Substitutions in a minibinder against YheU

The target is the UPF0270 protein YheU from Salmonella arizonae.

Target sequence: MIVPWQGLSPDTLDNLIESFVLREGTDYGEHERSLEQKVADVKRQLQSGEAVLVWSELHETVNIMPKKQFRD

Starting binder sequence: SREEEELRKFLRKIVRIADRALRRAAQILAAKIGEREKRRRKHIARTTITVWIELMQNYLKMGENPVVKEFREAFLDRIARLRAAKAALQ

Predicted structure:
Amino acid sequence: MIVPWQGLSPDTLDNLIESFVLREGTDYGEHERSLEQKVADVKRQLQSGEAVLVWSELHETVNIMPKKQFRD
Amino acid sequence: SREEEELRKFLRKIVRIADRALRRAAQILAAKIGEREKRRRKHIARTTITVWIELMQNYLKMGENPVVKEFREAFLDRIARLRAAKAALQ
Repeated sequence: MIVPWQGLSPDTLDNLIESFVLREGTDYGEHERSLEQKVADVKRQLQSGEAVLVWSELHETVNIMPKKQFRD
Repeated sequence: SREEEELRKFLRKIVRIADRALRRAAQILAAKIGEREKRRRKHIARTTITVWIELMQNYLKMGENPVVKEFREAFLDRIARLRAAKAALQ
């Protein structure tokens, strides 16, 4: 189920994006971008439509994924 | 119409998710688990509850939409109960 990110407050959206970045942004060596930069990039992807918020019924969590995975 | 039926299915799913989130909150509060794991589950549950409260509130802004009118009482009831559950999970 796609969750319309436009229906969420900025604070709620920022918290979801930060949680996602911390799960996906584990460094295996060196960091090239800050947490804030990574959050801004994901926010840009949501705003452009490249990414979507998805409710996972199995995990009972909101996740972020590429939109193209839902088109086909 | 097809658009109204799709919206109705979506709003009905939101109500079902809200009801499950209320049950999850009760389960967390009753759970006999370590304090660290309990805090982790509370945080996840509060975040989830906040998302669904905000979505329901956003749909209620479309107060003239006949499908939204159909769900108004259900949404207001779940928002009130979810707010109480979120407070209990602090």

Every structure and binding effect described here is computed, and none has been measured.

1. What happens to binding if we change the starting binder's arginine 20 to threonine, threonine 47 to isoleucine and threonine 48 to aspartate? It is predicted to improve. Ile47 rests against target Leu16, which threonine only grazed. Position 48 leaves target Trp55 to hydrogen-bond with target Thr61 and the Val62 backbone. Thr20 lies against target Trp55 and Glu60, while binder Arg23 replaces the salt bridge that Arg20 made to Glu60. Any of these changes could contribute, and all three substitutions carry forward.

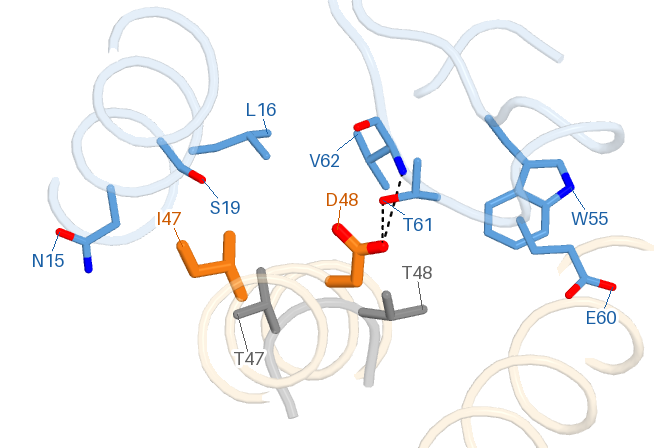
Binder threonine 48 to aspartate and threonine 47 to isoleucine near target Leu16, Trp55, Thr61 and Val62, with old side chains gray, new ones orange and target residues blue. Only one of the repeated predictions is pictured each time, with dashes for its possible hydrogen bonds; the description keeps to bonds found in a majority of the models.

2. Does changing lysine 13 to valine, threonine 20 to valine and glutamate 54 to methionine make a better or a worse binder? A far worse one, by prediction. Met54 touches target Asp11 and Thr12 but cannot reproduce glutamate's hydrogen bonds to target Ser9 and Thr12. Val13 loses the salt bridge to target Glu57 and reaches target Trp55, which Val20 leaves, and the binder shifts position. The missing hydrogen bonds are a plausible cause, though the substitutions are not separated. Design 1 remains the best so far.

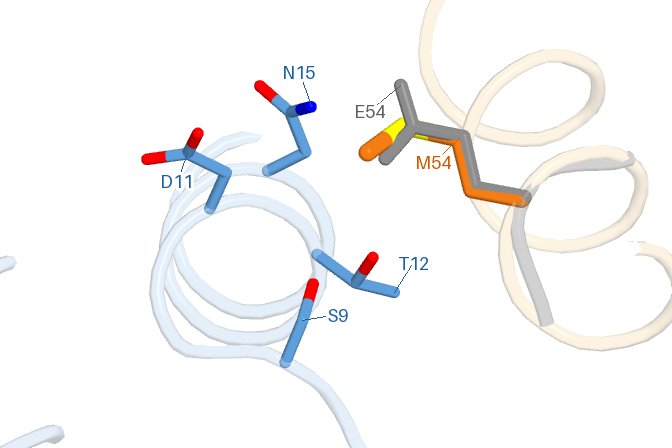
Binder glutamate 54 to methionine near target Ser9, Asp11 and Thr12, with the previous binder overlaid on the new pose.

3. Suppose only variants that improve binding are worth making. Does changing binder histidine 43 to serine, isoleucine 47 to valine and aspartate 48 to tryptophan qualify? It doesn't; predicted binding is flat. Trp48 trades aspartate's hydrogen bonds for nonpolar contact with target Leu16, Leu53 and Val62. Val47 touches target Asn15, Leu16 and Ser19, and position 43 has no lasting contact in either form. The added packing may offset the lost polar bonds. None of the substitutions is kept.

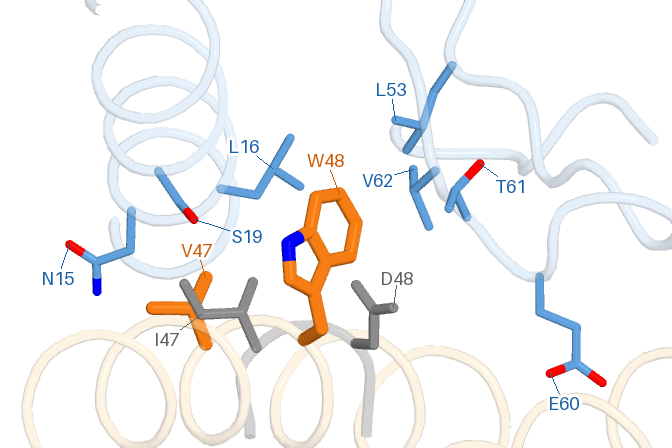
Binder aspartate 48 to tryptophan and isoleucine 47 to valine, with target Asn15, Leu16, Ser19, Leu53 and Val62.

4. Is binding better after changing binder isoleucine 17 to methionine, or not? It is not; the prediction is far worse. Ile17, on the first helix, lies against target Met1 and Trp55, whereas methionine keeps only Trp55. Binder Thr20 also comes away from target Trp55 and Glu60, and binder Lys13 loses its salt bridge. Branched isoleucine may seat this helix better than flexible methionine, although no single lost contact clearly explains so large a drop. Ile17 stays.

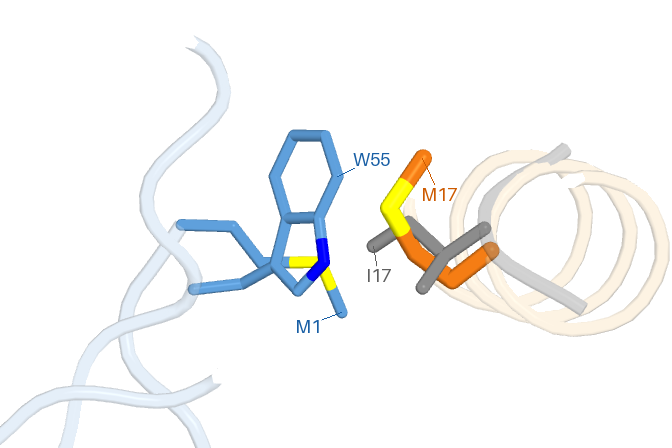
Binder isoleucine 17 to methionine beside target Met1 and Trp55.

5. After changing isoleucine 17 to tyrosine and valine 51 to arginine, how does the binder compare with the best design so far? It is predicted to bind far worse. The complex cannot be modelled reliably, so the new contacts are unknown. Beforehand, Ile17 meets target Met1 and Trp55, and Val51 meets target Leu8. A bulky ring and a long, charged side chain could each suit these nonpolar sites poorly, but neither can be blamed alone. Both are discarded.

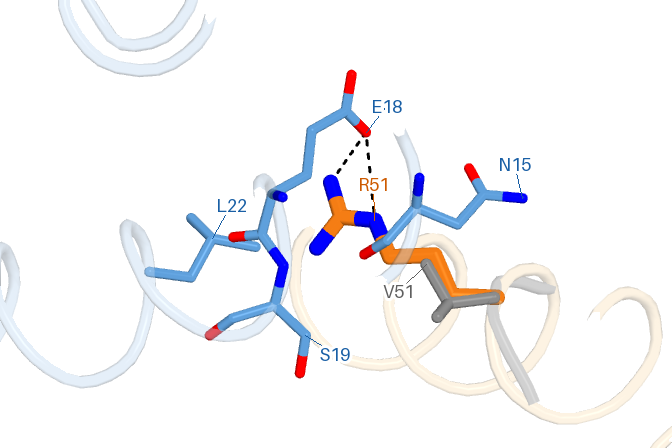
Binder valine 51 to arginine with target Asn15, Glu18, Ser19 and Leu22, the previous binder overlaid on the new pose.

6. If we change glutamate 54 to asparagine, should we expect the binder to improve? No, expect a decline. Asn54 preserves the hydrogen bonds to target Ser9 and Thr12 and adds contact with target Leu8, but binder Asn58 loses its hydrogen bond to the backbone of target Gly7. Glutamate's length or charge may suit this loop and the adjoining helix better, though such similar contacts leave the reason uncertain. Glu54 is retained.

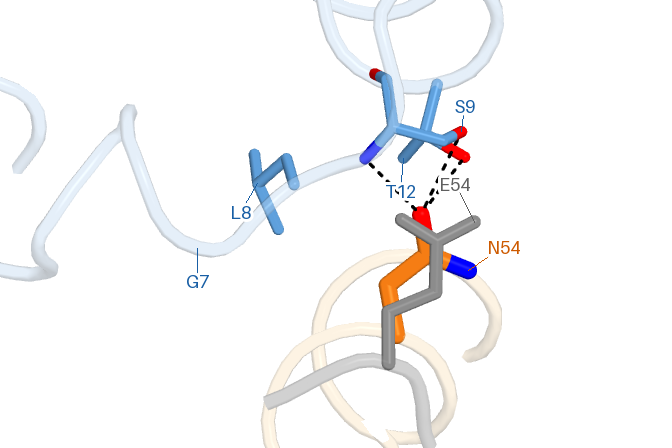
Binder glutamate 54 to asparagine beside target Gly7, Leu8, Ser9 and Thr12.

7. What happens to binding if we change binder arginine 24 to lysine? It improves slightly in the prediction. Arginine forms a salt bridge with the side chain of target Glu60. Lysine still lies against that residue but hydrogen-bonds to its backbone instead. The charge is unchanged, so the small gain may reflect how lysine's compact tip fits there. Lys24 carries forward, making this the best design so far.

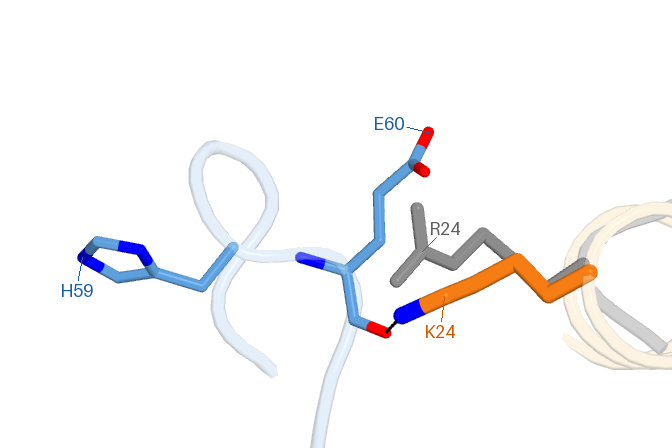
Binder arginine 24 to lysine beside target His59 and Glu60.

8. Does changing phenylalanine 10 to threonine, lysine 13 to glutamate and isoleucine 44 to glutamate give a better or a worse binder? Neither; modelled binding stays comparable. Thr10 gives up most of the ring's contact with target Met1, which binder Ile14 now touches in place of Ile17. Glu13 cannot pair with target Glu57, but binder Arg16 does. Glu44 forms a salt bridge with target Arg23, which isoleucine only brushed. Gains and losses seem to balance, and design 7 stays.

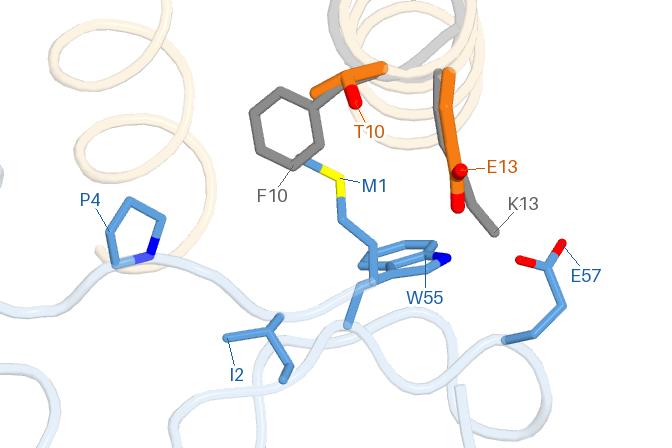
Binder lysine 13 to glutamate and phenylalanine 10 to threonine, with target Met1, Pro4, Trp55 and Glu57.

9. If only improved binding justifies a variant, does changing binder phenylalanine 10 to leucine, threonine 50 to histidine and valine 51 to glutamine qualify? It doesn't; predicted binding falls sharply. The original residues touch target Met1, Thr12 and Leu8, respectively, and no dependable arrangement emerges for their replacements. As in design 5, a polar side chain replaces Val51, suggesting that this site needs a nonpolar one, although both designs carry other substitutions. Nothing is carried forward.

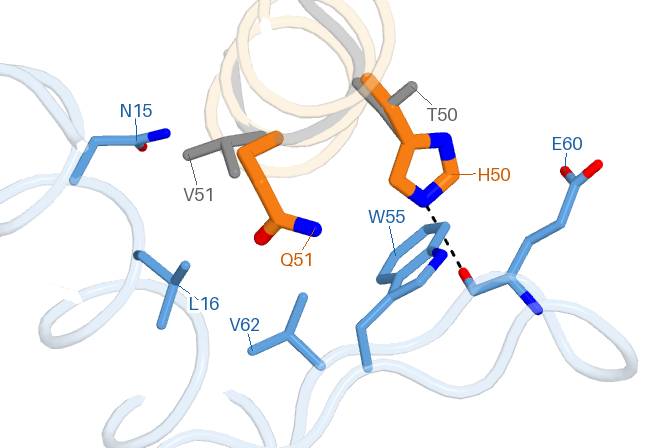
Binder valine 51 to glutamine and threonine 50 to histidine with target Asn15, Leu16, Trp55 and Val62, the previous binder overlaid on the new pose.

10. Is binding better after changing binder lysine 13 to glutamate and isoleucine 44 to glutamate? No, it is computed to be about the same. Glu13 still touches target Met1 but puts a negative charge near target Glu57. Salt bridges from binder Arg16 to Glu57 and from Glu44 to target Arg23 may compensate. Neither substitution is kept. Design 8 differs only by having Thr10 and fares similarly, so the phenylalanine ring appears dispensable in this setting.

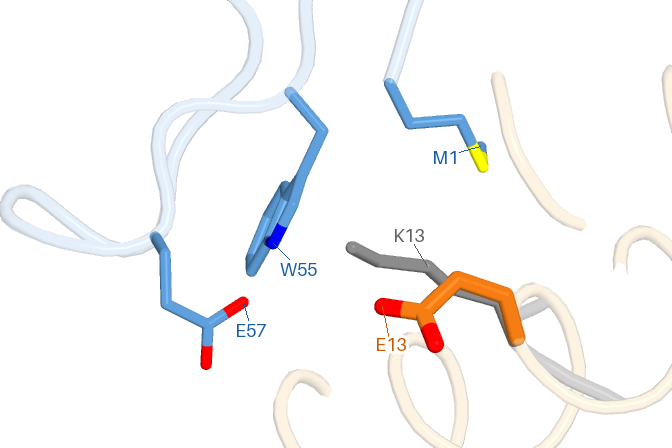
Binder lysine 13 to glutamate beside target Met1, Trp55 and Glu57.

11. Following a change of glutamine 27 to arginine, how does the binder compare with the best design so far? It is predicted to bind comparably. Gln27 has no consistent partner, while the longer arginine forms a salt bridge with target Glu60 and binder Lys24 loses its packing there. With binder Arg23 and Lys24 already near that glutamate, another positive charge may have little to add. Gln27 stays.

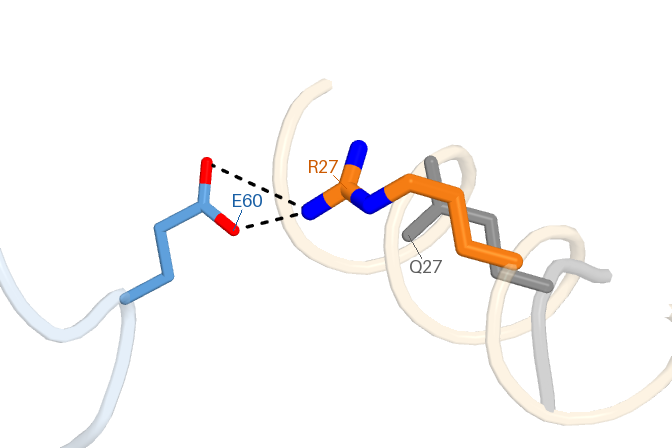
Binder glutamine 27 to arginine beside target Glu60.

12. If we combine lysine 13 to glutamate with glutamine 27 to arginine, should we expect the binder to improve? No, expect no meaningful change. Arg27 again pairs with target Glu60, and Glu13 again sits near the like charge of target Glu57, which binder Arg16 takes up. Target Met1 loses contact with binder Ile17 and Trp52 but gains binder Ile14. Neighboring side chains seem able to stand in for one another here. Design 7 is retained.

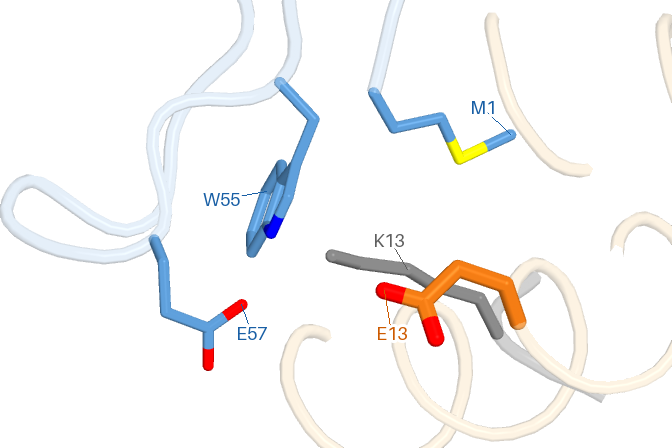
Binder lysine 13 to glutamate, shown with target Met1, Trp55 and Glu57.

13. What happens to binding if we change binder threonine 20 to isoleucine and alanine 87 to lysine? Very little, according to the prediction. Ile20 covers the same target residues as threonine, Trp55 and Glu60, suggesting that the hydroxyl group is not essential. Position 87, on the third helix, does not engage the target before or after. The salt bridge to target Glu57 passes from binder Lys13 to Arg16. Neither substitution is adopted.

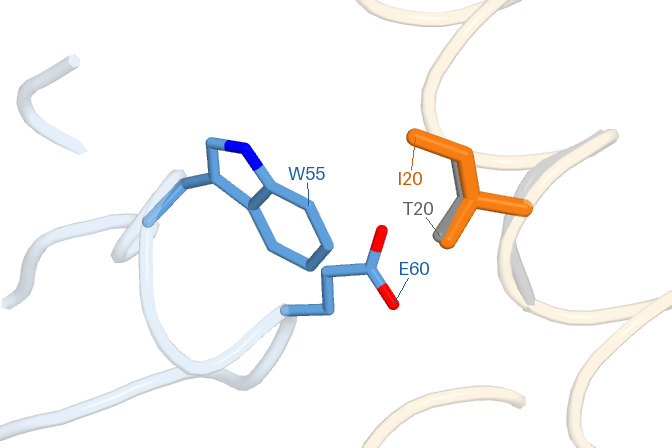
Binder threonine 20 to isoleucine beside target Trp55 and Glu60.

14. Is the binder better or worse for changing isoleucine 44 to glutamine and valine 51 to phenylalanine? Neither; its predicted binding is similar. Phe51 keeps valine's contact with target Leu8 and extends to target Val3, Leu16, Leu53 and Val62, while Gln44 hydrogen-bonds to target Ser19 and Arg23. On the first helix, however, binder Lys13, Ile17 and Thr20 part from target Glu57, Met1 and Trp55, respectively. A large nonpolar residue seems to fit at 51, perhaps at a cost elsewhere. Design 7 stays.

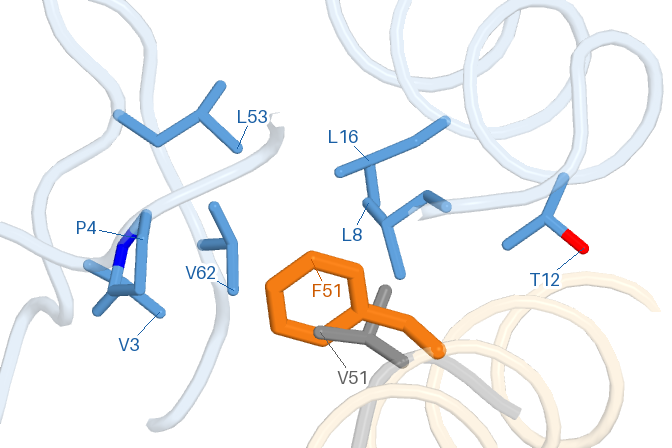
Binder valine 51 to phenylalanine among target Val3, Leu8, Leu16, Leu53 and Val62.

15. On a budget that covers only improvements, does changing binder lysine 24 to glutamine qualify? It doesn't; computed binding is level. Glutamine keeps the hydrogen bond to the backbone of target Glu60, though it no longer packs against that residue. An amide can donate this bond without a charge, which suggests that position 24 need not be positive. Lys24 remains.

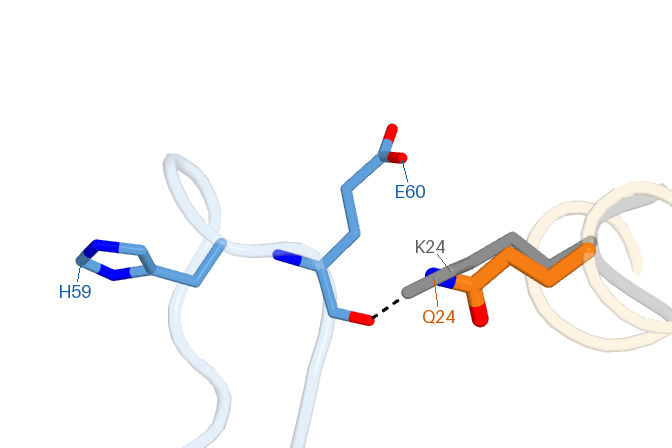
Binder lysine 24 to glutamine beside target His59 and Glu60.

16. Is binding better after changing binder phenylalanine 10 to threonine and alanine 21 to leucine, or not? Yes, it is predicted to be slightly better. Leucine reaches target Trp55 from a position where alanine makes no lasting contact. Thr10 only skims target Met1, and binder Ile14 replaces Ile17 against that residue. Since Thr10 makes little difference between designs 8 and 10, leucine's packing on the aromatic ring is the likelier source of the gain, though it is not tested alone. Both substitutions enter the best design so far.

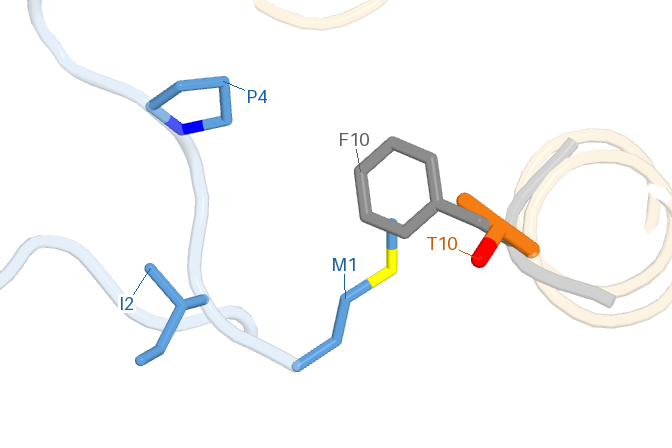
Binder phenylalanine 10 to threonine beside target Met1, Ile2 and Pro4.

17. After changing threonine 20 to lysine, how does the binder compare with the best design so far? Its modelled binding is comparable. Lysine exchanges threonine's packing on target Trp55 and Glu60 for salt bridges to target Glu57 and Glu60. Meanwhile binder Arg23 loses its bridge to Glu60, and binder Lys24 its packing there. The positive side chains may be competing for one partner, as in design 11. Thr20 stays.

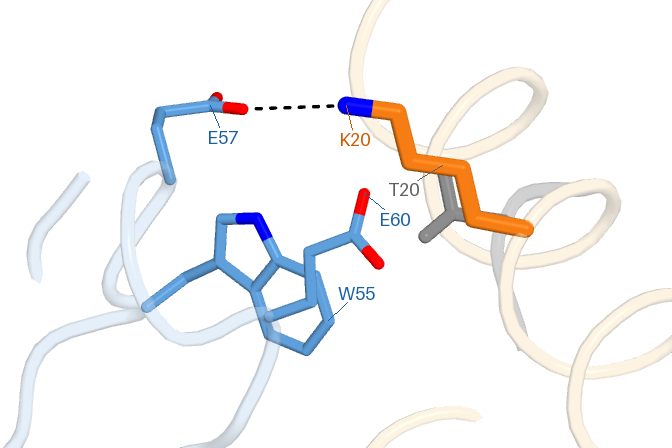
Binder threonine 20 to lysine beside target Trp55, Glu57 and Glu60.

18. If we change lysine 24 to threonine, histidine 43 to threonine and aspartate 48 to glutamine, should we expect a better binder? No, expect much the same. The short Thr24 loses hold of target Glu60, and Thr43 gives up only a glancing contact with target Ser19. Gln48 drops the hydrogen bond to target Thr61 but lies against it and still bonds to the backbone of target Val62. The contacts do not explain why the losses cost so little. Design 16 is retained.

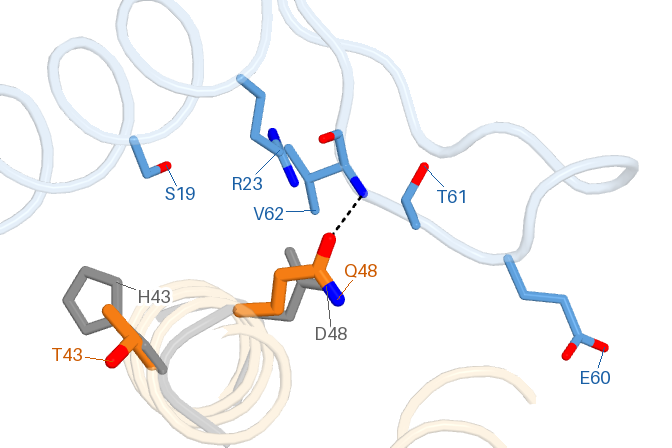
Binder aspartate 48 to glutamine and histidine 43 to threonine, with target Ser19, Arg23, Thr61 and Val62.

19. What happens to binding if we change binder aspartate 48 to glutamine and leucine 55 to methionine? It is predicted to stay roughly unchanged. Here Gln48 reproduces aspartate's hydrogen bonds to target Thr61 and the Val62 backbone, so a negative charge seems unnecessary. Met55 leaves leucine's partners, target Val3, Pro4 and Leu8, for target Met1, which binder Trp52 no longer touches. One nonpolar arrangement appears to replace another, and neither substitution is kept.

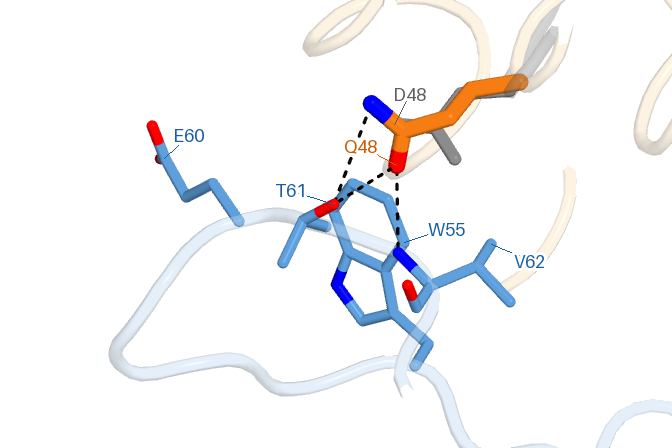
Binder aspartate 48 to glutamine beside target Trp55, Glu60, Thr61 and Val62.

The best design overall is design 16, which has a confidently modelled interface and is predicted to bind far better than the start. It carries phenylalanine 10 to threonine, arginine 20 to threonine, alanine 21 to leucine, arginine 24 to lysine, threonine 47 to isoleucine and threonine 48 to aspartate.

Final binder sequence: SREEEELRKTLRKIVRIADTLLRKAAQILAAKIGEREKRRRKHIARIDITVWIELMQNYLKMGENPVVKEFREAFLDRIARLRAAKAALQ

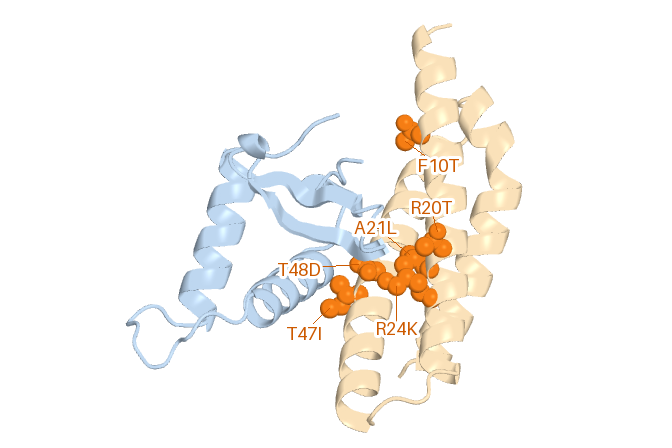
The whole final complex, with the target pale blue, the binder pale orange and the side chains that differ from the start as orange spheres.

On the binder's first helix, the predictions favor nonpolar cover for target Met1 and Trp55, supplied by Ile14, Ile17 and Leu21, with threonine or isoleucine at 20. Lysine or glutamine at binder position 24 can bond to the backbone of target Glu60. Binder Lys13 and Arg23 pair with target Glu57 and Glu60, but these salt bridges appear replaceable, and further positive charge near Glu60 brings no predicted gain.

On the second helix, they favor nonpolar residues at binder positions 47, 51 and 55, facing target Leu16, Leu8, Val3 and Pro4. Binder Trp52 spans target Met1, Val3, Trp55 and Val62, though it is never varied. Aspartate or glutamine at binder position 48 bonds to the target strand at Thr61 and Val62, and a design with tryptophan there does about as well. Glutamate is the preferred residue at 54, hydrogen-bonding to target Ser9 and Thr12.

The clearest things to avoid are methionine at binder position 17 and asparagine at 54, since each lowers predicted binding on its own. Tyrosine at 17, methionine at 54 and arginine or glutamine at 51 also look unfavorable, although each is seen only alongside other substitutions.